The target is a DUF2188 domain-containing protein from Phenylobacterium.

Target sequence: MSALIHFIVARSRHGWAVNVEADLLSEHADVREAREEAAMLAEATKRAGYASRFVDLSCEPPRDVEA

Starting nanobody, numbered sequentially rather than by an antibody scheme: QVQLQESGGGLVQAGGSLRLSCAASGSLDDSDLITWYRQAPGKQREWVATMTDDESLYYASSVEGRFTLSRDNAKNTVYLQMNSLKPEDTAVYYCNLMVMPESYWGQGTQVTVSS

Here is the predicted structure of the unmutated complex.
């Protein structure tokens, strides 16, 4: 049960993914673009009256990428 | 539960314009965020533009100044006006509608910009 909506940036096989909870929205080659989208979405969601957070996991290793 | 249908794609010369439509089966007044994404062949799906429920507009830097979001509530439709099109705008464009925490996707419409 979640009262807080998460927009997540994480490293992926092909760059940096942006998710809303478990759902993939986009992937970017430049992490700055991923962060920009996720931060904007979290802020817009807060303005719409929801609890929301931008969660930046871009420093975590991806599951399918050899670092 | 919400169904989305994109339309308006096609082939256009560089410098030209297209207007994409995203028609919703439910009321747009219930949506929290309406976003366009695009995916070029062999590339990842990327963010293009977002409209909030208070009609604030946000654009990716690559399209700002060239693309404009708008909506027609009577038709339950969101529009993406694309001006000054470039070959790098070639992609399938997807409409995404968020009714928090869920999101709904359309089928996509192809935009091809020839040089």
């Amino acid at each position: 049960m979640s009262a807080l909506i998460h927009f997540i940036v994480a490293r992926s096989r092909h760059g940096w993914a942006v998710n809303v909870e478990a759902d993939l929205l986009s992937e970017h080659a430049d992490v700055r673009e991923a962060r920009e989208e996720a931060a904007m979405l979290a802020e817009a969601t807060k303005r719409a009256g929801y609890a929301s957070r931008f969660v930046d996991l871009s420093c975590e290793p991806p599951r399918d990428v050899e670092a | 539960q919400v169904q989305l249908q994109e339309s308006g794609g096609g082939l256009v010369q560089a410098g030209g314009s297209l207007r994409l439509s995203c028609a919703a089966s439910g009321s747009l007044d219930d949506s929290d965020l309406i976003t366009w994404y695009r995916q070029a062949p062999g590339k990842q799906r990327e963010w293009v533009a977002t409209m909030t429920d208070d009609e604030s507009l946000y654009y990716a830097s690559s399209v700002e100044g060239r693309f404009t979001l708008s909506r027609d509530n009577a038709k339950n439709t969101v529009y993406l006006q694309m001006n000054s099109l470039k070959p790098e705008d070639t992609a399938v464009y997807y409409c995404n509608l968020m009714v928090m925490p869920e999101s709904y996707w359309g089928q996509g419409t192809q935009v091809t910009v020839s040089s």

All structures and binding effects described here come from computational prediction, not from laboratory measurement.

## Mutant 1

The binder's Asp32 hydrogen-bonds to target Tyr50, Met100 rests against target Ile5, Thr45 and Tyr50, and Pro101 grazes target Val20. What does D32F+M100N+P101F do?

Prediction: Binding is reduced, so the starting design remains the parent. Phe101 reaches target Ala3 and Ile5, but Phe32 only brushes Tyr50 and Asn100 has no stable partner. Replacing methionine with a short polar residue on a largely nonpolar patch may contribute.

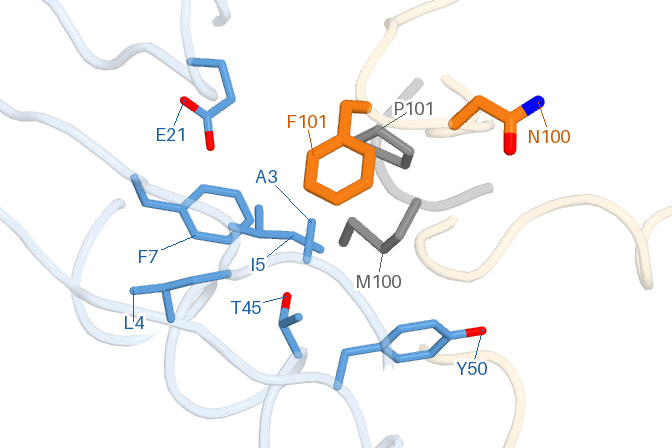
P101F+M100N near target Ile5, Phe7 and Tyr50, with old side chains gray, new ones orange and target residues blue. Each close-up shows one of several predicted models, with close polar atoms joined by dashes; the text follows the consensus of the predictions, so the two can differ.

## Mutant 2

What follows from D32I+D53S, which replaces binder aspartates touching target Tyr50 and Ala48, respectively?

Prediction: The pair is tolerated, but the parent is kept. Ile32 lies against target Tyr50 without the hydrogen bond, and Ser53 hardly reaches Ala48, suggesting that neither aspartate is essential.

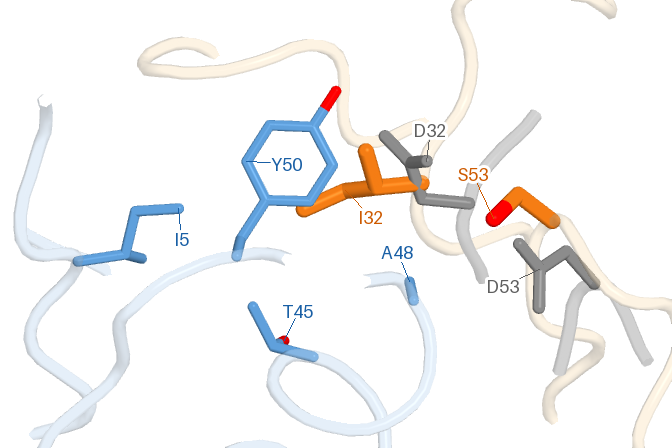
D32I+D53S beside target Ala48 and Tyr50.

## Mutant 3

Ser103, in the binder's CDR3 loop, only skims target Leu25. How does S103P fare?

Prediction: Binding is improved, and this mutant becomes the parent. Pro103 nestles against target Val20, Asp23 and Leu25, while binder Met98 shifts from target Phe7 to Val20. The proline ring probably adds nonpolar contact and may also stiffen the loop.

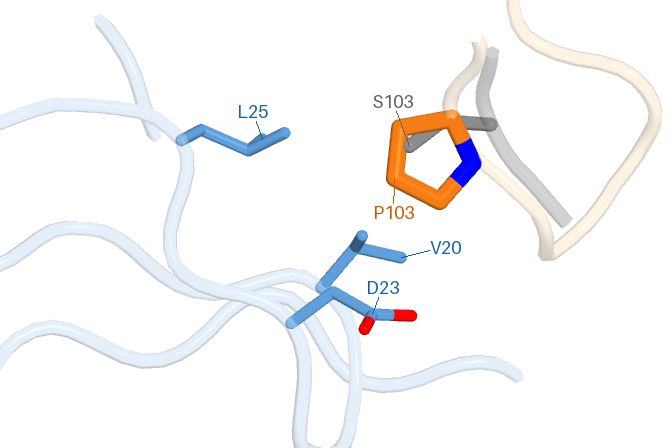
S103P with target Val20, Asp23 and Leu25.

## Mutant 4

The binder's Asp53 sits against target Ala48. What happens when D53Y puts an aromatic ring there?

Prediction: Binding is essentially unchanged, and the parent stays. Tyr53 finds no lasting contact, although other CDR2 contacts rearrange. Position 53 seems to contribute little.

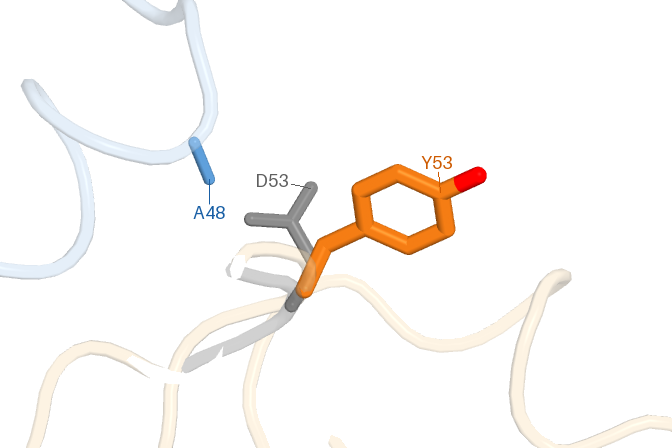
D53Y near target Ala48.

## Mutant 5

Binder Asp53 touches target Ala48, Ser56 hydrogen-bonds to target Arg47, and Pro101 now meets target Ile5. What is the effect of D53N+S56D+P101A?

Prediction: This mutant is inferior to the parent by the score. Each position keeps its partner, and Asp56 forms a salt bridge with target Arg47, yet binder Met100 loses target Ile5, Phe7 and Thr45. One possibility is that alanine at 101 holds the adjoining methionine less firmly in place.

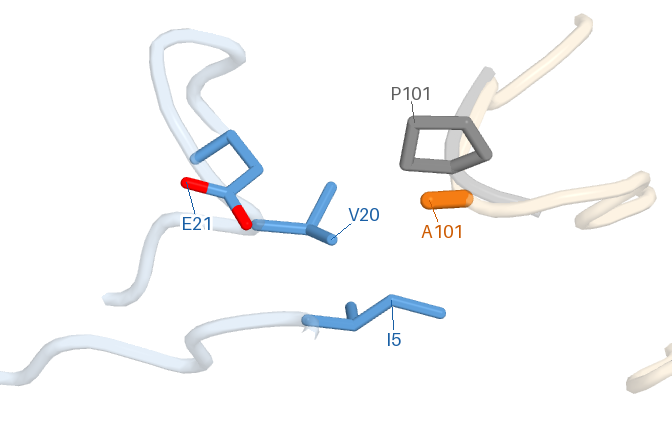
P101A beside target Ile5, Val20 and Glu21.

## Mutant 6

What about L33V+M98L+P101M, given that binder Leu33 contacts target Ala44, Met98 target Val20 and Leu25, and Pro101 target Ile5?

Prediction: The combination is expected to weaken binding greatly. Val33 touches target Ala44 and Thr45, Leu98 target Phe7 and Val20, and Met101 target Ile5 and Glu21, while binder Asp32 leaves target Tyr50. These contacts neither explain so large a drop nor single out one mutation.

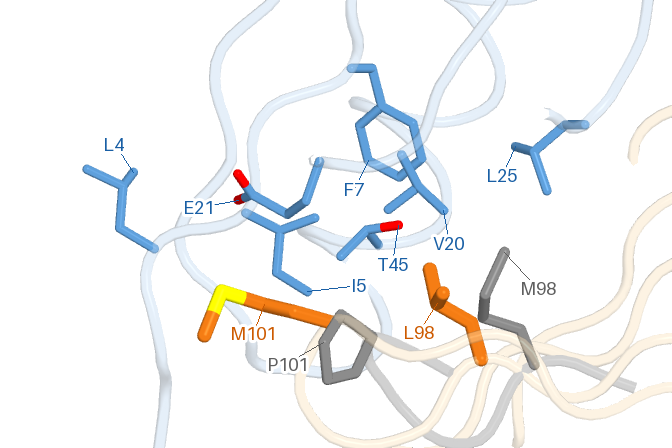
P101M+M98L among target Ile5, Phe7, Val20 and Glu21.

## Mutant 7

The binder's Leu33, Thr50 and Pro101 lie against target Ala44, Met40 and Ile5, respectively. How does L33F+T50H+P101N compare with the parent?

Prediction: It is far inferior by the score. The binder cannot be placed reliably, so its new contacts are unknown. Rings at 33 and 50 may crowd the target helix, though the lost proline could also matter.

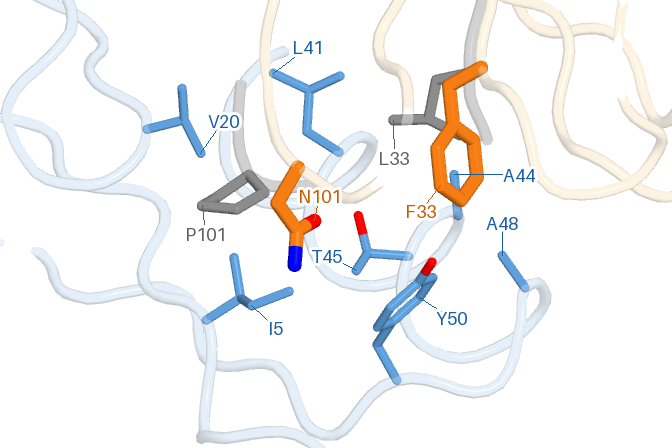
L33F+P101N laid onto the parent's pose, near target Ile5, Val20 and Ala44.

## Mutant 8

Binder Asp53 meets target Ala48, Met98 meets target Val20 and Leu25, and Met100 spans target Ile5, Phe7, Thr45 and Tyr50. What comes of D53N+M98R+M100G?

Prediction: Binding is sharply reduced. All three new residues make only glancing contact, and binder Pro103 loses target Val20 and Asp23. Arginine's charge probably suits this hydrophobic surface poorly, and glycine has no side chain to cover it.

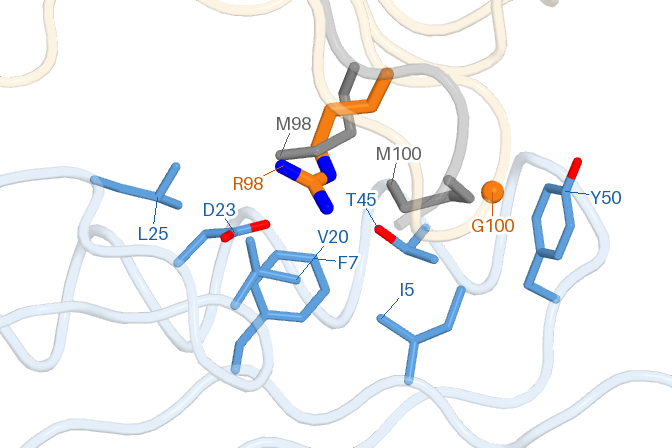
M100G+M98R with target Ile5, Phe7, Val20 and Leu25.

## Mutant 9

The binder's Tyr58 leans on target Met40 and hydrogen-bonds to target Arg47, while Met98 covers target Val20 and Leu25. What does Y58I+M98Y do?

Prediction: The pair is predicted to be severely damaging, and no trustworthy arrangement of the complex emerges. Isoleucine cannot supply the tyrosine's hydrogen bond, and a rigid ring may fit badly at 98. Either could be responsible.

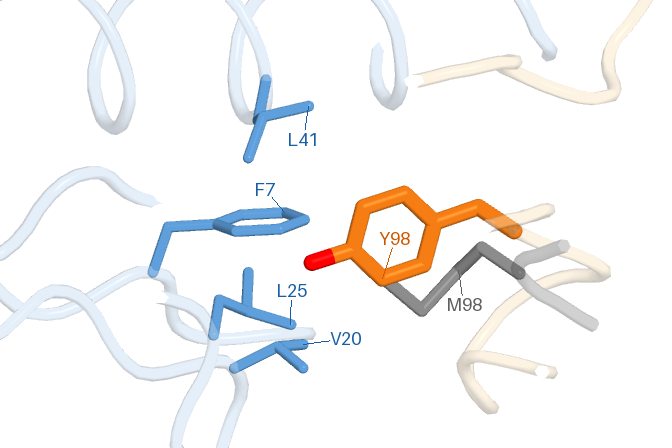
M98Y near target Phe7, Val20, Leu25 and Leu41.

## Mutant 10

With binder Asp32 hydrogen-bonded to target Tyr50 and binder Thr50 against target Met40, how does D32E+T50P fare?

Prediction: Binding is reduced relative to the parent. Neither new residue holds a contact, and binder Met100 loses target Phe7. Proline lacks a backbone amide hydrogen, so it may distort the strand entering CDR2.

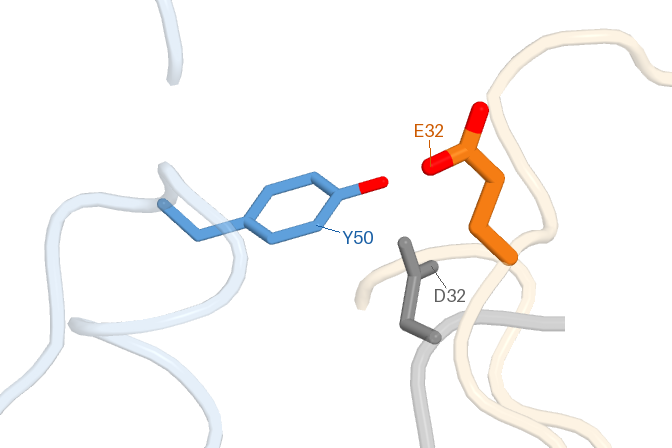
D32E beside target Tyr50.

## Mutant 11

Binder Ser31 and Val99 have no regular partners, whereas Met98 touches target Val20 and Leu25. What follows from S31N+M98L+V99R?

Prediction: The set is predicted to be advantageous, and this mutant becomes the parent. Asn31 takes over contact with target Tyr50 from binder Asp32, Leu98 settles against target Phe7 and Val20, and Arg99 stays unengaged. Leucine plausibly suits that nonpolar patch, but it also appears in the much inferior mutant 6, so it cannot be credited alone.

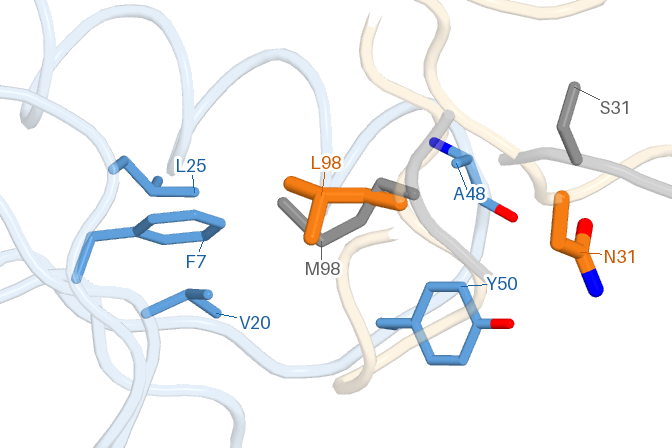
M98L+S31N with target Phe7, Val20 and Tyr50.

## Mutant 12

In this parent, neither Ile34 nor Asp53 consistently touches the target. Does I34V+D53N make a difference?

Prediction: The mutant is inferior by the score. Val34 remains out of contact, Asn53 grazes target Ala48, and binder Leu33 loses target Thr45. The contacts offer no clear cause, though a smaller residue at 34 might alter the nanobody's internal packing.

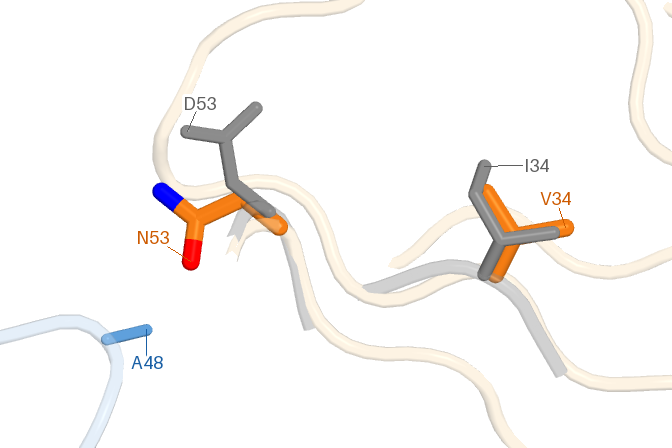
D53N+I34V with target Ala48.

## Mutant 13

Binder Leu33 contacts target Ala44 and Thr45, and binder Thr52 shares Ala44. What is the effect of L33V+T52W?

Prediction: Modelled binding is reduced. Trp52 reaches target Arg47 and Ala48, Val33 keeps only Ala44, and the salt bridge from binder Asp54 to Arg47 disappears. Valine may be too short or tryptophan too bulky for this helix face.

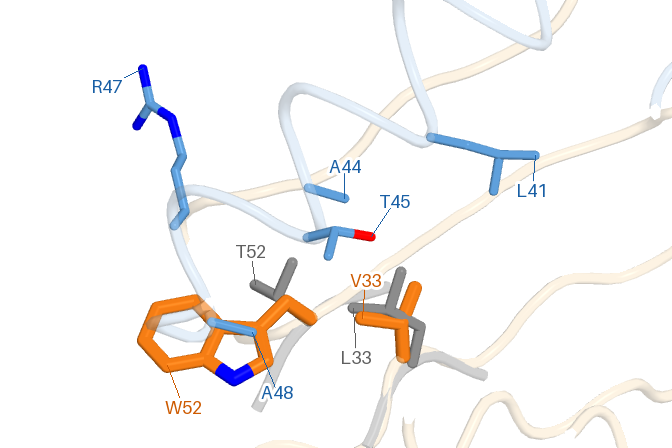
L33V+T52W near target Ala44, Thr45, Arg47 and Ala48.

## Mutant 14

The binder's Thr52 rests on target Ala44, while its Glu55 has no steady partner. What does T52L+E55V do?

Prediction: It is expected to strengthen binding, and both mutations join the parent. Leu52 lies against target Arg47 and Ala48, Val55 makes no lasting contact, and binder Asp54 loses its salt bridge. Leucine may match the alanine and the nonpolar stem of the arginine, although removing the charge at 55 could also help.

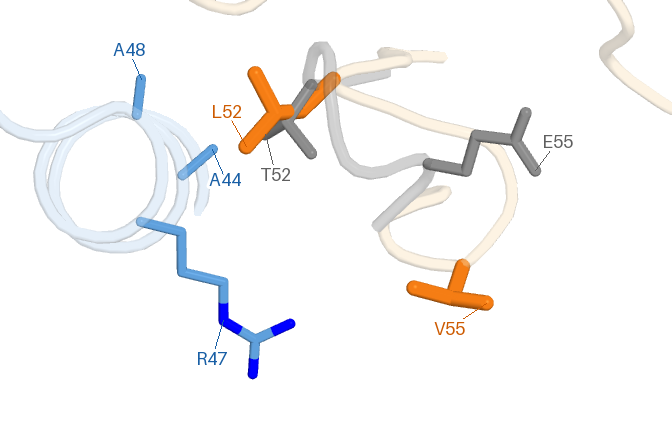
T52L+E55V beside target Ala44, Arg47 and Ala48.

## Mutant 15

How does L33Y+T50N fare, where binder Leu33 touches target Ala44 and binder Thr50 touches target Met40?

Prediction: Binding is greatly reduced, with no dependable placement of the binder. As in mutant 7, a ring at 33 may be too large, but both mutants also change position 50, so the cause is unresolved.

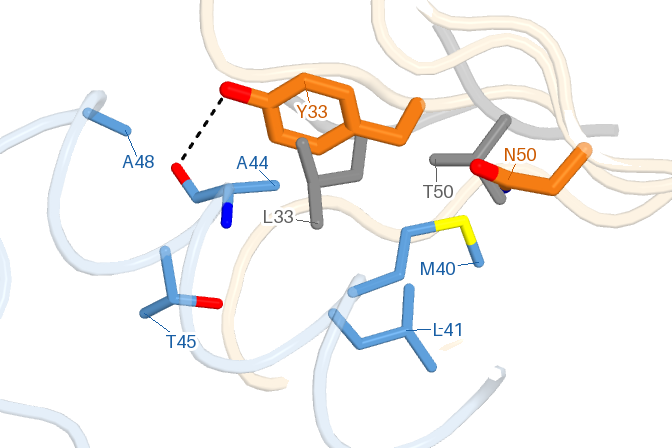
L33Y+T50N with target Met40, Leu41 and Ala44.

## Mutant 16

The binder's Leu98 sits against target Phe7 and Val20. What happens with L98G?

Prediction: This single mutation is predicted to be highly damaging, and the complex can no longer be modelled with confidence. Glycine probably leaves the hydrophobic patch uncovered and may loosen CDR3.

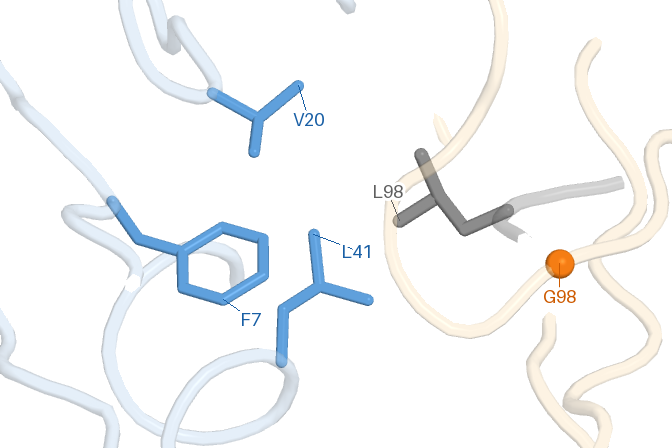
L98G near target Phe7, Val20 and Leu41.

## What does this target want from a binder?

The best design is mutant 14, carrying S31N+T52L+E55V+M98L+V99R+S103P. It is far superior to the starting nanobody by the score, and its interface is predicted with confidence.

Final sequence: QVQLQESGGGLVQAGGSLRLSCAASGSLDDNDLITWYRQAPGKQREWVATMLDDVSLYYASSVEGRFTLSRDNAKNTVYLQMNSLKPEDTAVYYCNLLRMPEPYWGQGTQVTVSS

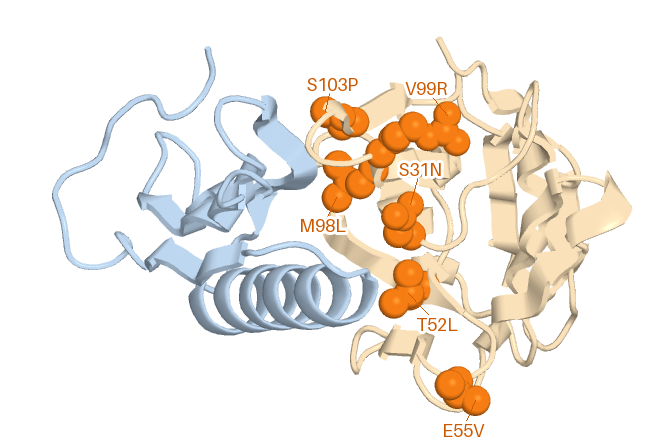
The final complex, with the target pale blue, the binder pale orange and side chains that differ from the start as orange spheres.

The predictions favor nonpolar CDR3 side chains over the target's strands: Leu98 on target Phe7 and Val20, Met100 on target Ile5, Phe7, Thr45 and Tyr50, Pro101 on target Ile5, and Pro103 on target Val20 and Asp23. Only the proline at 103 has its benefit isolated by a single mutation.

Along the target helix from Met40 to Ala48, they favor moderately sized binder residues, Leu33, Thr50 and Leu52, with Tyr58 hydrogen-bonding to target Arg47. Nearby, binder Asn31 meets target Ala48 and Tyr50. The framework adds contacts that no mutant tests: binder Tyr37 hydrogen-bonds to target Glu37, binder Arg45 bonds to a target strand's backbone, and binder Trp47 and Trp105 cover target Met40 and Leu25.

Binder positions 32 and 53 appear to allow some variation. The predictions argue most directly against glycine at 98. From combined mutations, and so less certainly, they also disfavor charged or aromatic residues at 98, polar or tiny ones at 100, and replacing the binder's Leu33, Thr50 or Pro101.